Biochemist: The target is an SGNH hydrolase-type esterase domain-containing protein from the PVC group: MKRESTEWCQFYWYETSRSDLPRVLLIGDSIIVGSAPEVASILKGRVNIGFYSTSKIVGDPAIYRELALALGEYEPDIIYFNNGLHGRDCDIDFYRDGLEQFVDYLQLASKAKFVWRNSTPITVKDKPEDLDMRPDGNPLVIERNNVAAKIMEKYGVPVDDVYSLLVSHSEYSSGDGFHYNQTGWKFIAGHIADTIRKSLE

The starting design is a 78-residue minibinder: MGYRFYLYFRTKKGFVLRQEVTGEDEEEFLEALEELVEELEELVEQFEGVEDSEEEIEALEEQVEMIEKEIEALKARR

In silico complex, binder last:
């Protein structure tokens, strides 16, 4: 496994002393962080929300130490999770094996309802209408999303296909190839919040 | 304790940062997060005086942006 030049993780827990609301844990990377303001606004009063965001790829053993911290604050009722945009130098077999292990561990470690969010498009910097066709760009995302979908089918985890929602919306891009403008973040957050609400029903 | 934040950050050059912030209520937590942002911005300024530190500066600025998004998220719940 080749490590990125910097590694990080962040954890946020809101209103942990509340025991009268469902508990939701969002797991991801900067895509979860970018959508968090609007998700938090929409779900106010409905859930205790926590975020675990990491730069690590599934298959990195260090991710399990982070996950133990994320799950140790309280038992979530819903885990909405993704991993797929980091560690782009790792081959698909490493990602497949790592993601399967991650899902298997999650289902052993938690009684939550699980929802997998697939990974979002990578576009050309300053040309968001064009997908980044380098091997470690959008083709890698497509391959990882296909592998992840097969794993989630095997484990009975519903897939939230956010890639398909975003791939035709170049106007939502911030222009850096990965992230979104304000309209894009609101669109993504509205979709995530709707998915969480439906999972609570 | 009602609110909690934890950050772990490291570079290949061996710089390591661990931070934990708590608050019993939202106002206390926001103040603590804003103080952490100020500390990280001061750290960025220290790296600006160091040669060959551009990667650390960019990575720290990304962490500040993520924390500012969390501050924004917490304010959006008010």
């Amino acid at each position: 496994m080749k490590r990125e030049s910097t590694e990080w993780c962040q954890f946020y827990w809101y209103e942990t002393s509340r025991s009268d609301l469902p508990r939701v844990l969002l797991i991801g990377d900067s895509i979860i962080v970018g959508s968090a303001p609007e998700v938090a606004s929409i779900l106010k009063g409905r859930v205790n929300i926590g975020f675990y965001s990491t730069s690590k790829i599934v298959g990195d053993p260090a991710i399990y130490r982070e996950l133990a911290l994320a799950l140790g604050e309280y038992e979530p009722d819903i885990i909405y999770f993704n991993n797929g945009l980091h560690g782009r130098d790792c081959d698909i077999d490493f990602y497949r094996d790592g993601l399967e292990q991650f899902v298997d561990y999650l289902q052993l470690a938690s009684k939550a309802k699980f929802v997998w969010r697939n990974s979002t498009p990578i576009t050309v910097k300053d040309k968001p209408e064009d997908l980044d066709m380098r091997p470690d760009g959008n083709p890698l995302v497509i391959e990882r999303n296909n592998v992840a979908a097969k794993i989630m089918e095997k484990y009975g985890v519903p897939v939230d296909d956010v890639y398909s929602l975003l791939v035709s919306h170049s106007e939502y891009s911030s222009g850096d190839g990965f992230h979104y403008n304000q309209t894009g973040w609101k669109f993504i957050a509205g979709h995530i919040a709707d998915t969480i609400r439906k999972s609570l029903e | 304790m009602g609110y909690r934040f934890y950050l772990y950050f490291r570079t290949k050059k061996g710089f390591v940062l661990r931070q934990e912030v708590t608050g019993e209520d939202e106002e206390e937590f926001l103040e603590a997060l804003e103080e952490l942002v100020e500390e990280l911005e001061e750290l960025v300024e220290q790296f600006e005086g160091v040669e060959d530190s551009e990667e650390e500066i960019e990575a720290l600025e990304e962490q500040v942006e993520m924390i500012e998004k969390e501050i924004e998220a917490l304010k959006a719940r008010r």

Where does it sit?

Structural biologist: Its first strand pairs with the target backbone from S5 to T16, while its second helix covers target W8, Q10, Y12, Y14, V33 and P37. Every binding verdict is a prediction from a modeled interface, so structures and outcomes are computed, not measured.

Biochemist: Binder F5 rests on target Q10 and Y12, and binder Y6 pairs with target F11. What do the mutations F5I and Y6I do?

Structural biologist: Predicted binding is far weaker, and no reliable placement emerges. Losing both rings together may unsettle the strand.

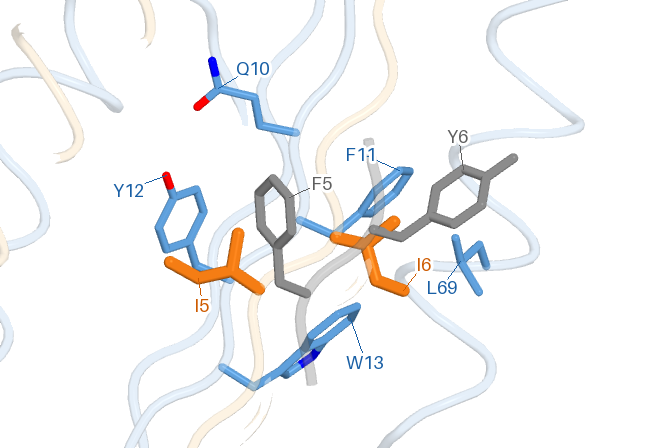
F5I and Y6I near target Q10, F11 and Y12, with old side chains gray, new ones orange and target residues blue. The close-ups each come from a single predicted structure, whose polar contacts are dashed; the discussion ignores those that don't recur across predictions.

Biochemist: What about F9W, E70F and A73V? The old residues touch target T6, Y12 and Y14, and A36 and P37, respectively.

Structural biologist: This variant scores far below the start and cannot be placed with confidence. The added bulk may crowd the interface.

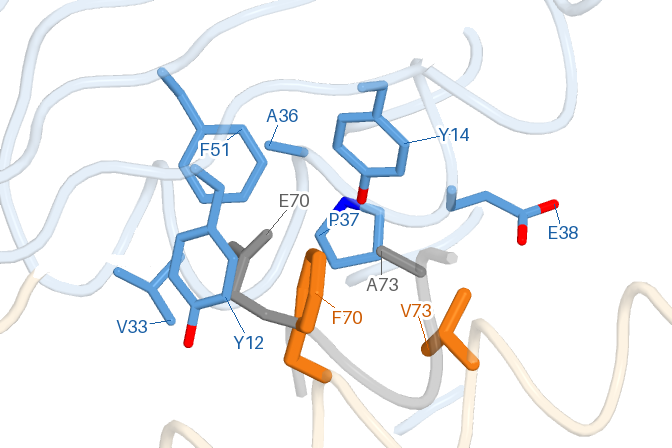
E70F and A73V near target Y12, Y14 and P37.

Biochemist: And M1G, R10E and Q46E? Only binder R10 has a steady contact, pairing with the backbone of target E7.

Structural biologist: Predicted binding is stronger, making this the parent sequence for further mutations. Binder G1 hydrogen-bonds to target T16 and S17, and binder E10 adds a salt bridge to target R3. Either could help, while binder E46 stays off the interface.

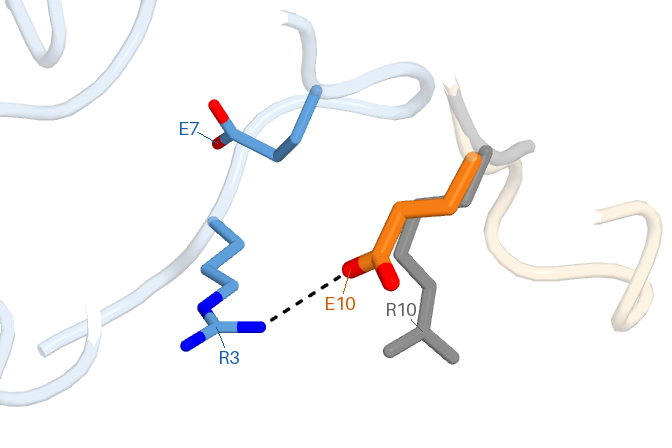
R10E near target R3 and E7.

Biochemist: How about F29M and E70Q? Both old residues touch target Y12, and the glutamate also meets target P37 and hydrogen-bonds to target Y14.

Structural biologist: The pair is predicted to be helpful and is carried forward. Those contacts persist, and binder Q70 adds a hydrogen bond to the backbone of target V33, plausibly because an amide can donate where a carboxylate cannot. Binder E26 also gains a salt bridge to target K44.

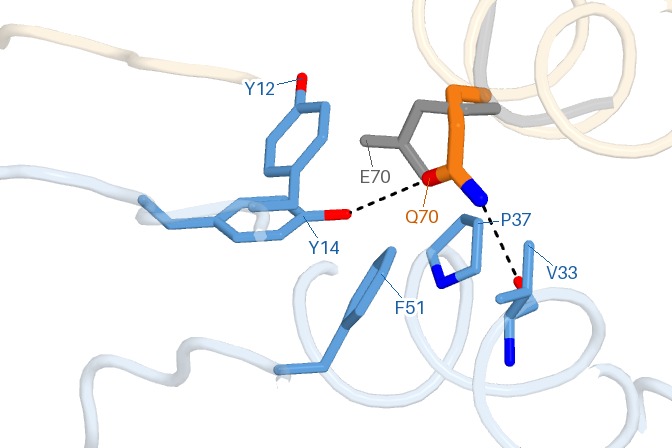
E70Q near target Y12, Y14 and V33.

Biochemist: Take G1S, E26P and Q63M. The glycine bonds to target E15 through S17, the glutamate to target K44, and the glutamine to target Q10 while touching W8.

Structural biologist: That scores far below the parent sequence. Binder S1 keeps some backbone bonding, but P26 loses the salt bridge and M63 retains only target W8. The missing polar links may explain the drop.

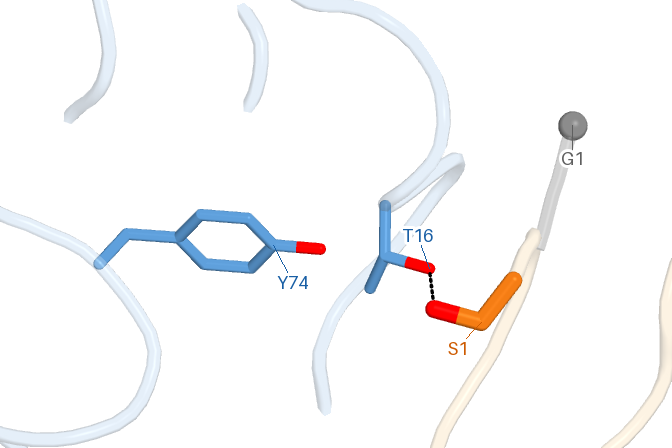
G1S near target T16 and Y74, with the old binder overlaid on the new pose.

Biochemist: What of Y3H, F5I and Y8L? These rings contact target Y14 and E15, Q10 and Y12, and C9, respectively.

Structural biologist: They are predicted to be harmless, but are not kept. Binder H3 hydrogen-bonds to target Y12, though binder G1 loses backbone bonds. Binder I5 and L8 preserve the packing, so aliphatic side chains apparently suffice here.

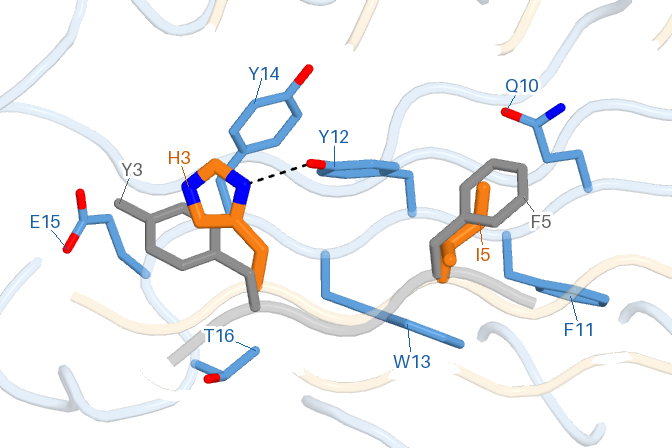
Y3H and F5I near target Q10, Y12 and Y14.

Biochemist: And Y6T, Y8R and R77D? The tyrosines pair with target F11 and C9, and the arginine lies near the similarly charged target K44.

Structural biologist: Predicted binding is about unchanged, so the parent sequence stays. Binder T6 and R8 keep the pairing, probably because it runs through the backbone. Binder D77 only grazes target S41 and K44.

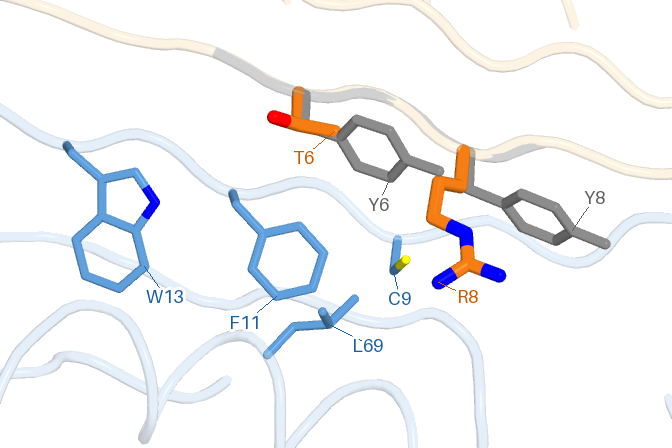
Y6T and Y8R near target C9 and F11.

Biochemist: Consider E10S, E65Y and K69I. Binder E10 contacts target R3 and E7, binder E65 has no steady partner, and binder K69 lies on target G34.

Structural biologist: This variant scores above the parent sequence and replaces it. Binder S10 keeps the backbone pairing without the salt bridge, Y65 reaches target H179, and I69 covers target G34. Extra nonpolar packing may be responsible, though no mutation is isolated.

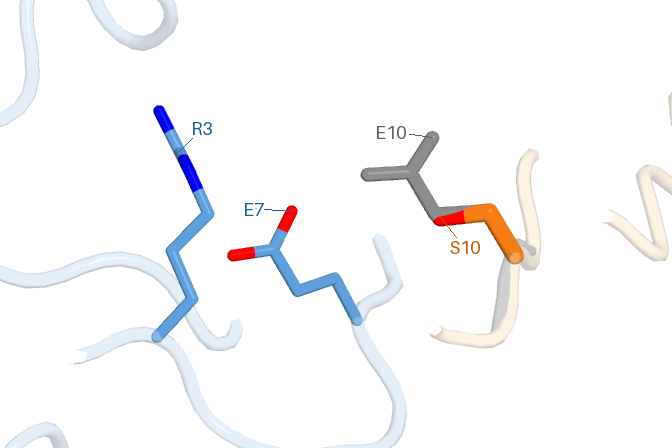
E10S near target R3 and E7.

Biochemist: What happens with K12E, Q63A and L74W? The lysine pairs with target S5, the glutamine contacts target W8 and Q10, and the leucine brushes target Y12.

Structural biologist: Predicted binding is much weaker. Binder E12 still pairs and W74 reaches target Y14, but binder A63 loses contact, and binder E55 and A59 let go of target S5 and T6. The glutamine may help seat that stretch of helix.

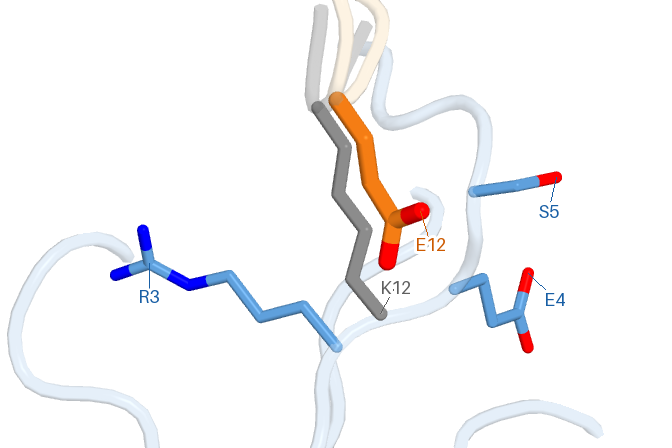
K12E near target R3, E4 and S5.

Biochemist: And F5W with Q70N? The phenylalanine touches target Q10 and Y12; the glutamine contacts target Y12, Y14, V33 and P37.

Structural biologist: Together they are predicted to be harmful. Binder W5 adds a hydrogen bond to target Q10, but binder N70 keeps only target Y12, perhaps because its amide has less reach.

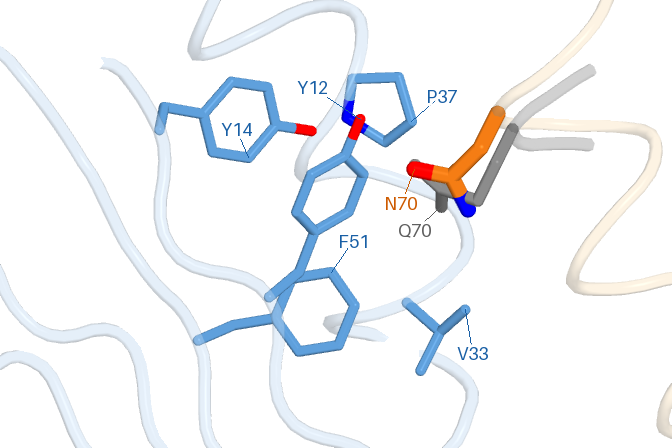
Q70N near target Y12, Y14 and V33.

Biochemist: How do Y3R, M66I and Q70M fare? The tyrosine contacts target Y12, Y14 and E15, the methionine covers target W8, S30 and V33, and the glutamine bonds to target Y14 and V33.

Structural biologist: They score below the parent sequence. Binder I66 keeps its partners and M70 packs against target Y12, V33 and F51, but the side-chain hydrogen bonds from positions 3 and 70 vanish. Packing apparently does not replace them.

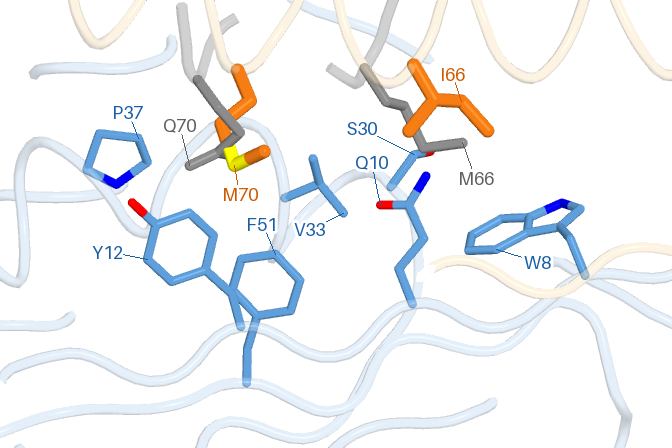
Q70M and M66I near target W8, V33 and F51.

Biochemist: What about G2Y, M66V and I69S? The old residues meet target E15 and T16, the W8 patch, and G34, respectively.

Structural biologist: Predicted binding is far weaker. Binder Y2 keeps its backbone bonds, but V66 holds only target V33, and binder S69 merely skims target P37. Binder Q70 also loses its hydrogen bonds, suggesting that smaller side chains support the helix poorly.

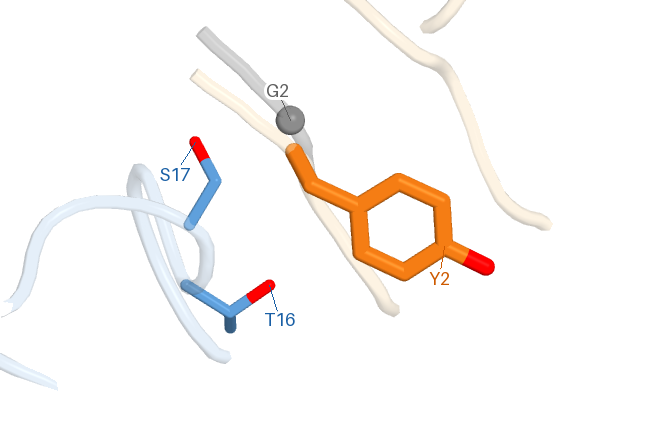
G2Y near target T16 and S17.

Biochemist: And Y3F, F5H and F9L? The originals touch target Y12, Y14 and E15, then Q10 and Y12, then T6.

Structural biologist: The combination is predicted to be harmful. Binder F3 trades its contacts for a backbone bond to target T16, and binder L9 adds target W8. Binder H5 bonds to target Q10 while binder Q63 stops doing so, possibly through competition.

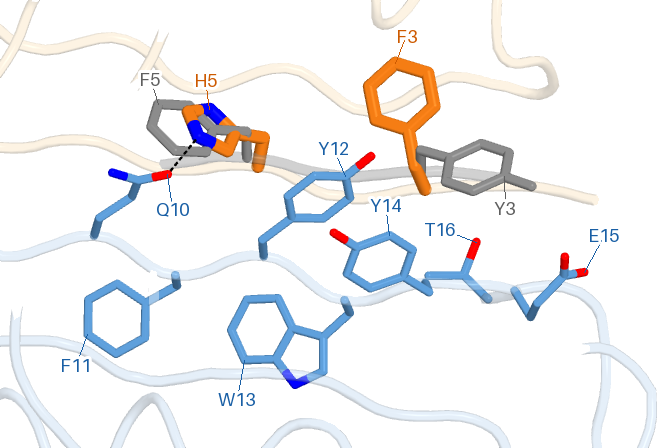
Y3F and F5H near target Q10, Y12 and E15.

Biochemist: Take Y3T, S10G and Q70N. The tyrosine and glutamine both contact target Y12 and Y14, and the serine pairs with target E7.

Structural biologist: Predicted binding is weaker. Binder G10 still pairs, but T3 hardly reaches the target, and binder N70 keeps target Y12 and Y14 while losing V33 and P37. Shortening positions 3 and 70 is a plausible cause.

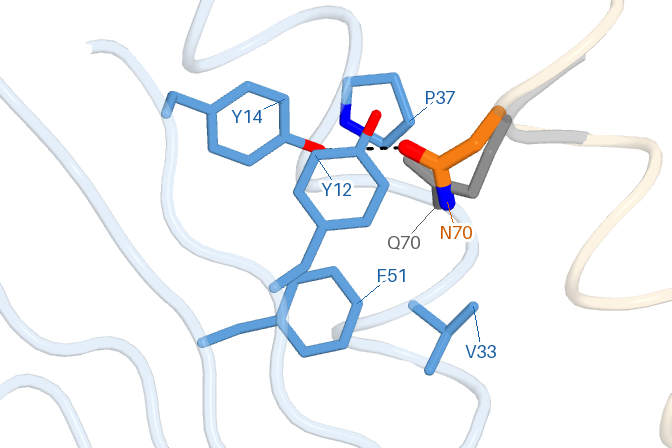
Q70N near target Y14, V33 and P37.

Biochemist: What of G2L, E55P and I67L? The glycine bonds to target E15 and T16, the glutamate to target S5, and the isoleucine grazes target Q10.

Structural biologist: This variant scores below the parent sequence. Binder L2 stays paired and L67 has no steady contact. Binder G1 loses its bonds to target T16 and S17, and proline gives up the bond to target S5; either loss could matter.

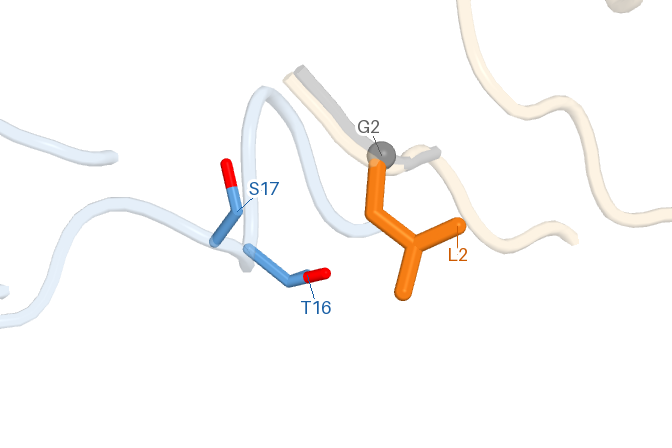
G2L near target T16 and S17.

Biochemist: And E56D with M66L? The glutamate brushes target T6, and the methionine covers target W8, S30 and V33.

Structural biologist: The pair is predicted to be harmless, though it is not adopted. The contacts persist, so leucine seems to fill this patch adequately.

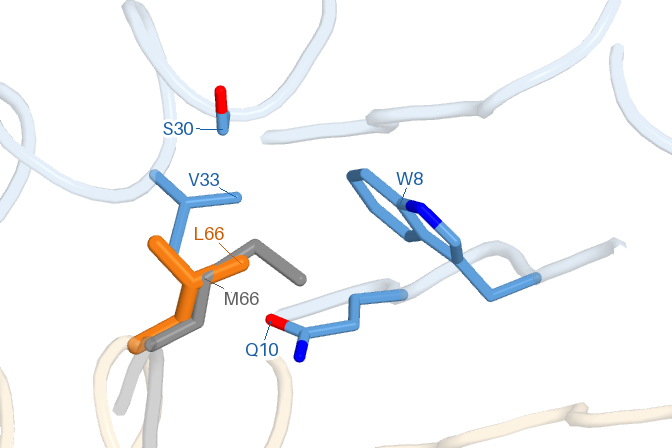
M66L near target W8, S30 and V33.

Biochemist: How about F5Y, T11S and K12R? The old residues touch target Q10 and Y12, T6, and S5, respectively.

Structural biologist: The variant scores about level with the parent sequence, which stays. Binder Y5 gains a hydrogen bond to target Q10, binder S11 loosens from target T6, and binder R12 keeps its pairing. The gain and loss may cancel.

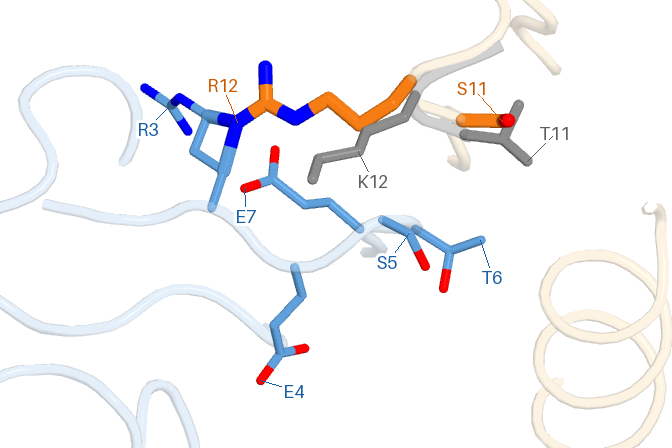
K12R and T11S near target S5 and T6.

Biochemist: Which design is best overall?

Structural biologist: The one carrying M1G, R10S, F29M, Q46E, E65Y, K69I and E70Q, which scores far above the start with a confidently modeled interface: GGYRFYLYFSTKKGFVLRQEVTGEDEEEMLEALEELVEELEELVEEFEGVEDSEEEIEALEEQVYMIEIQIEALKARR

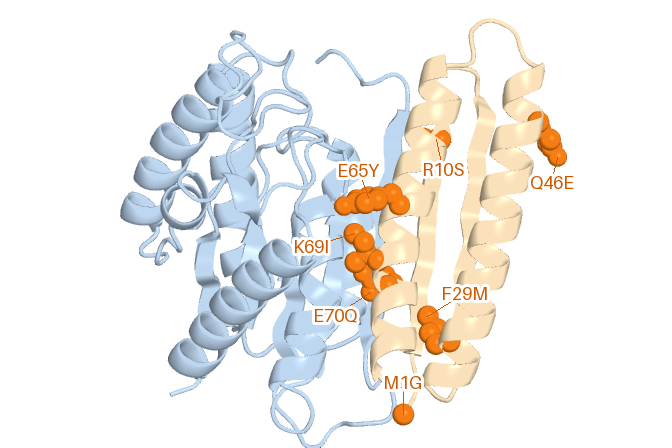
The final complex, with the target pale blue, the binder pale orange and side chains that differ from the start as orange spheres.

Biochemist: So what does this target want from a binder?

Structural biologist: The predictions favor a strand paired along target S5 to S17, led by glycines and with a hydrogen-bonding ring at binder position 3. Binder positions 5, 6, 8 and 10 accept several side chains. On the helix, they favor Q63 for target Q10, Q70 for target Y14 and V33, and methionine or leucine at 66 against target W8, with binder Y65 and I69 packing alongside.

They disfavor isoleucines at both 5 and 6, replacing either glutamine, shrinking 66 and 69 together, and prolines at helix contacts. Because the mutations come in groups, each of these preferences remains an inference.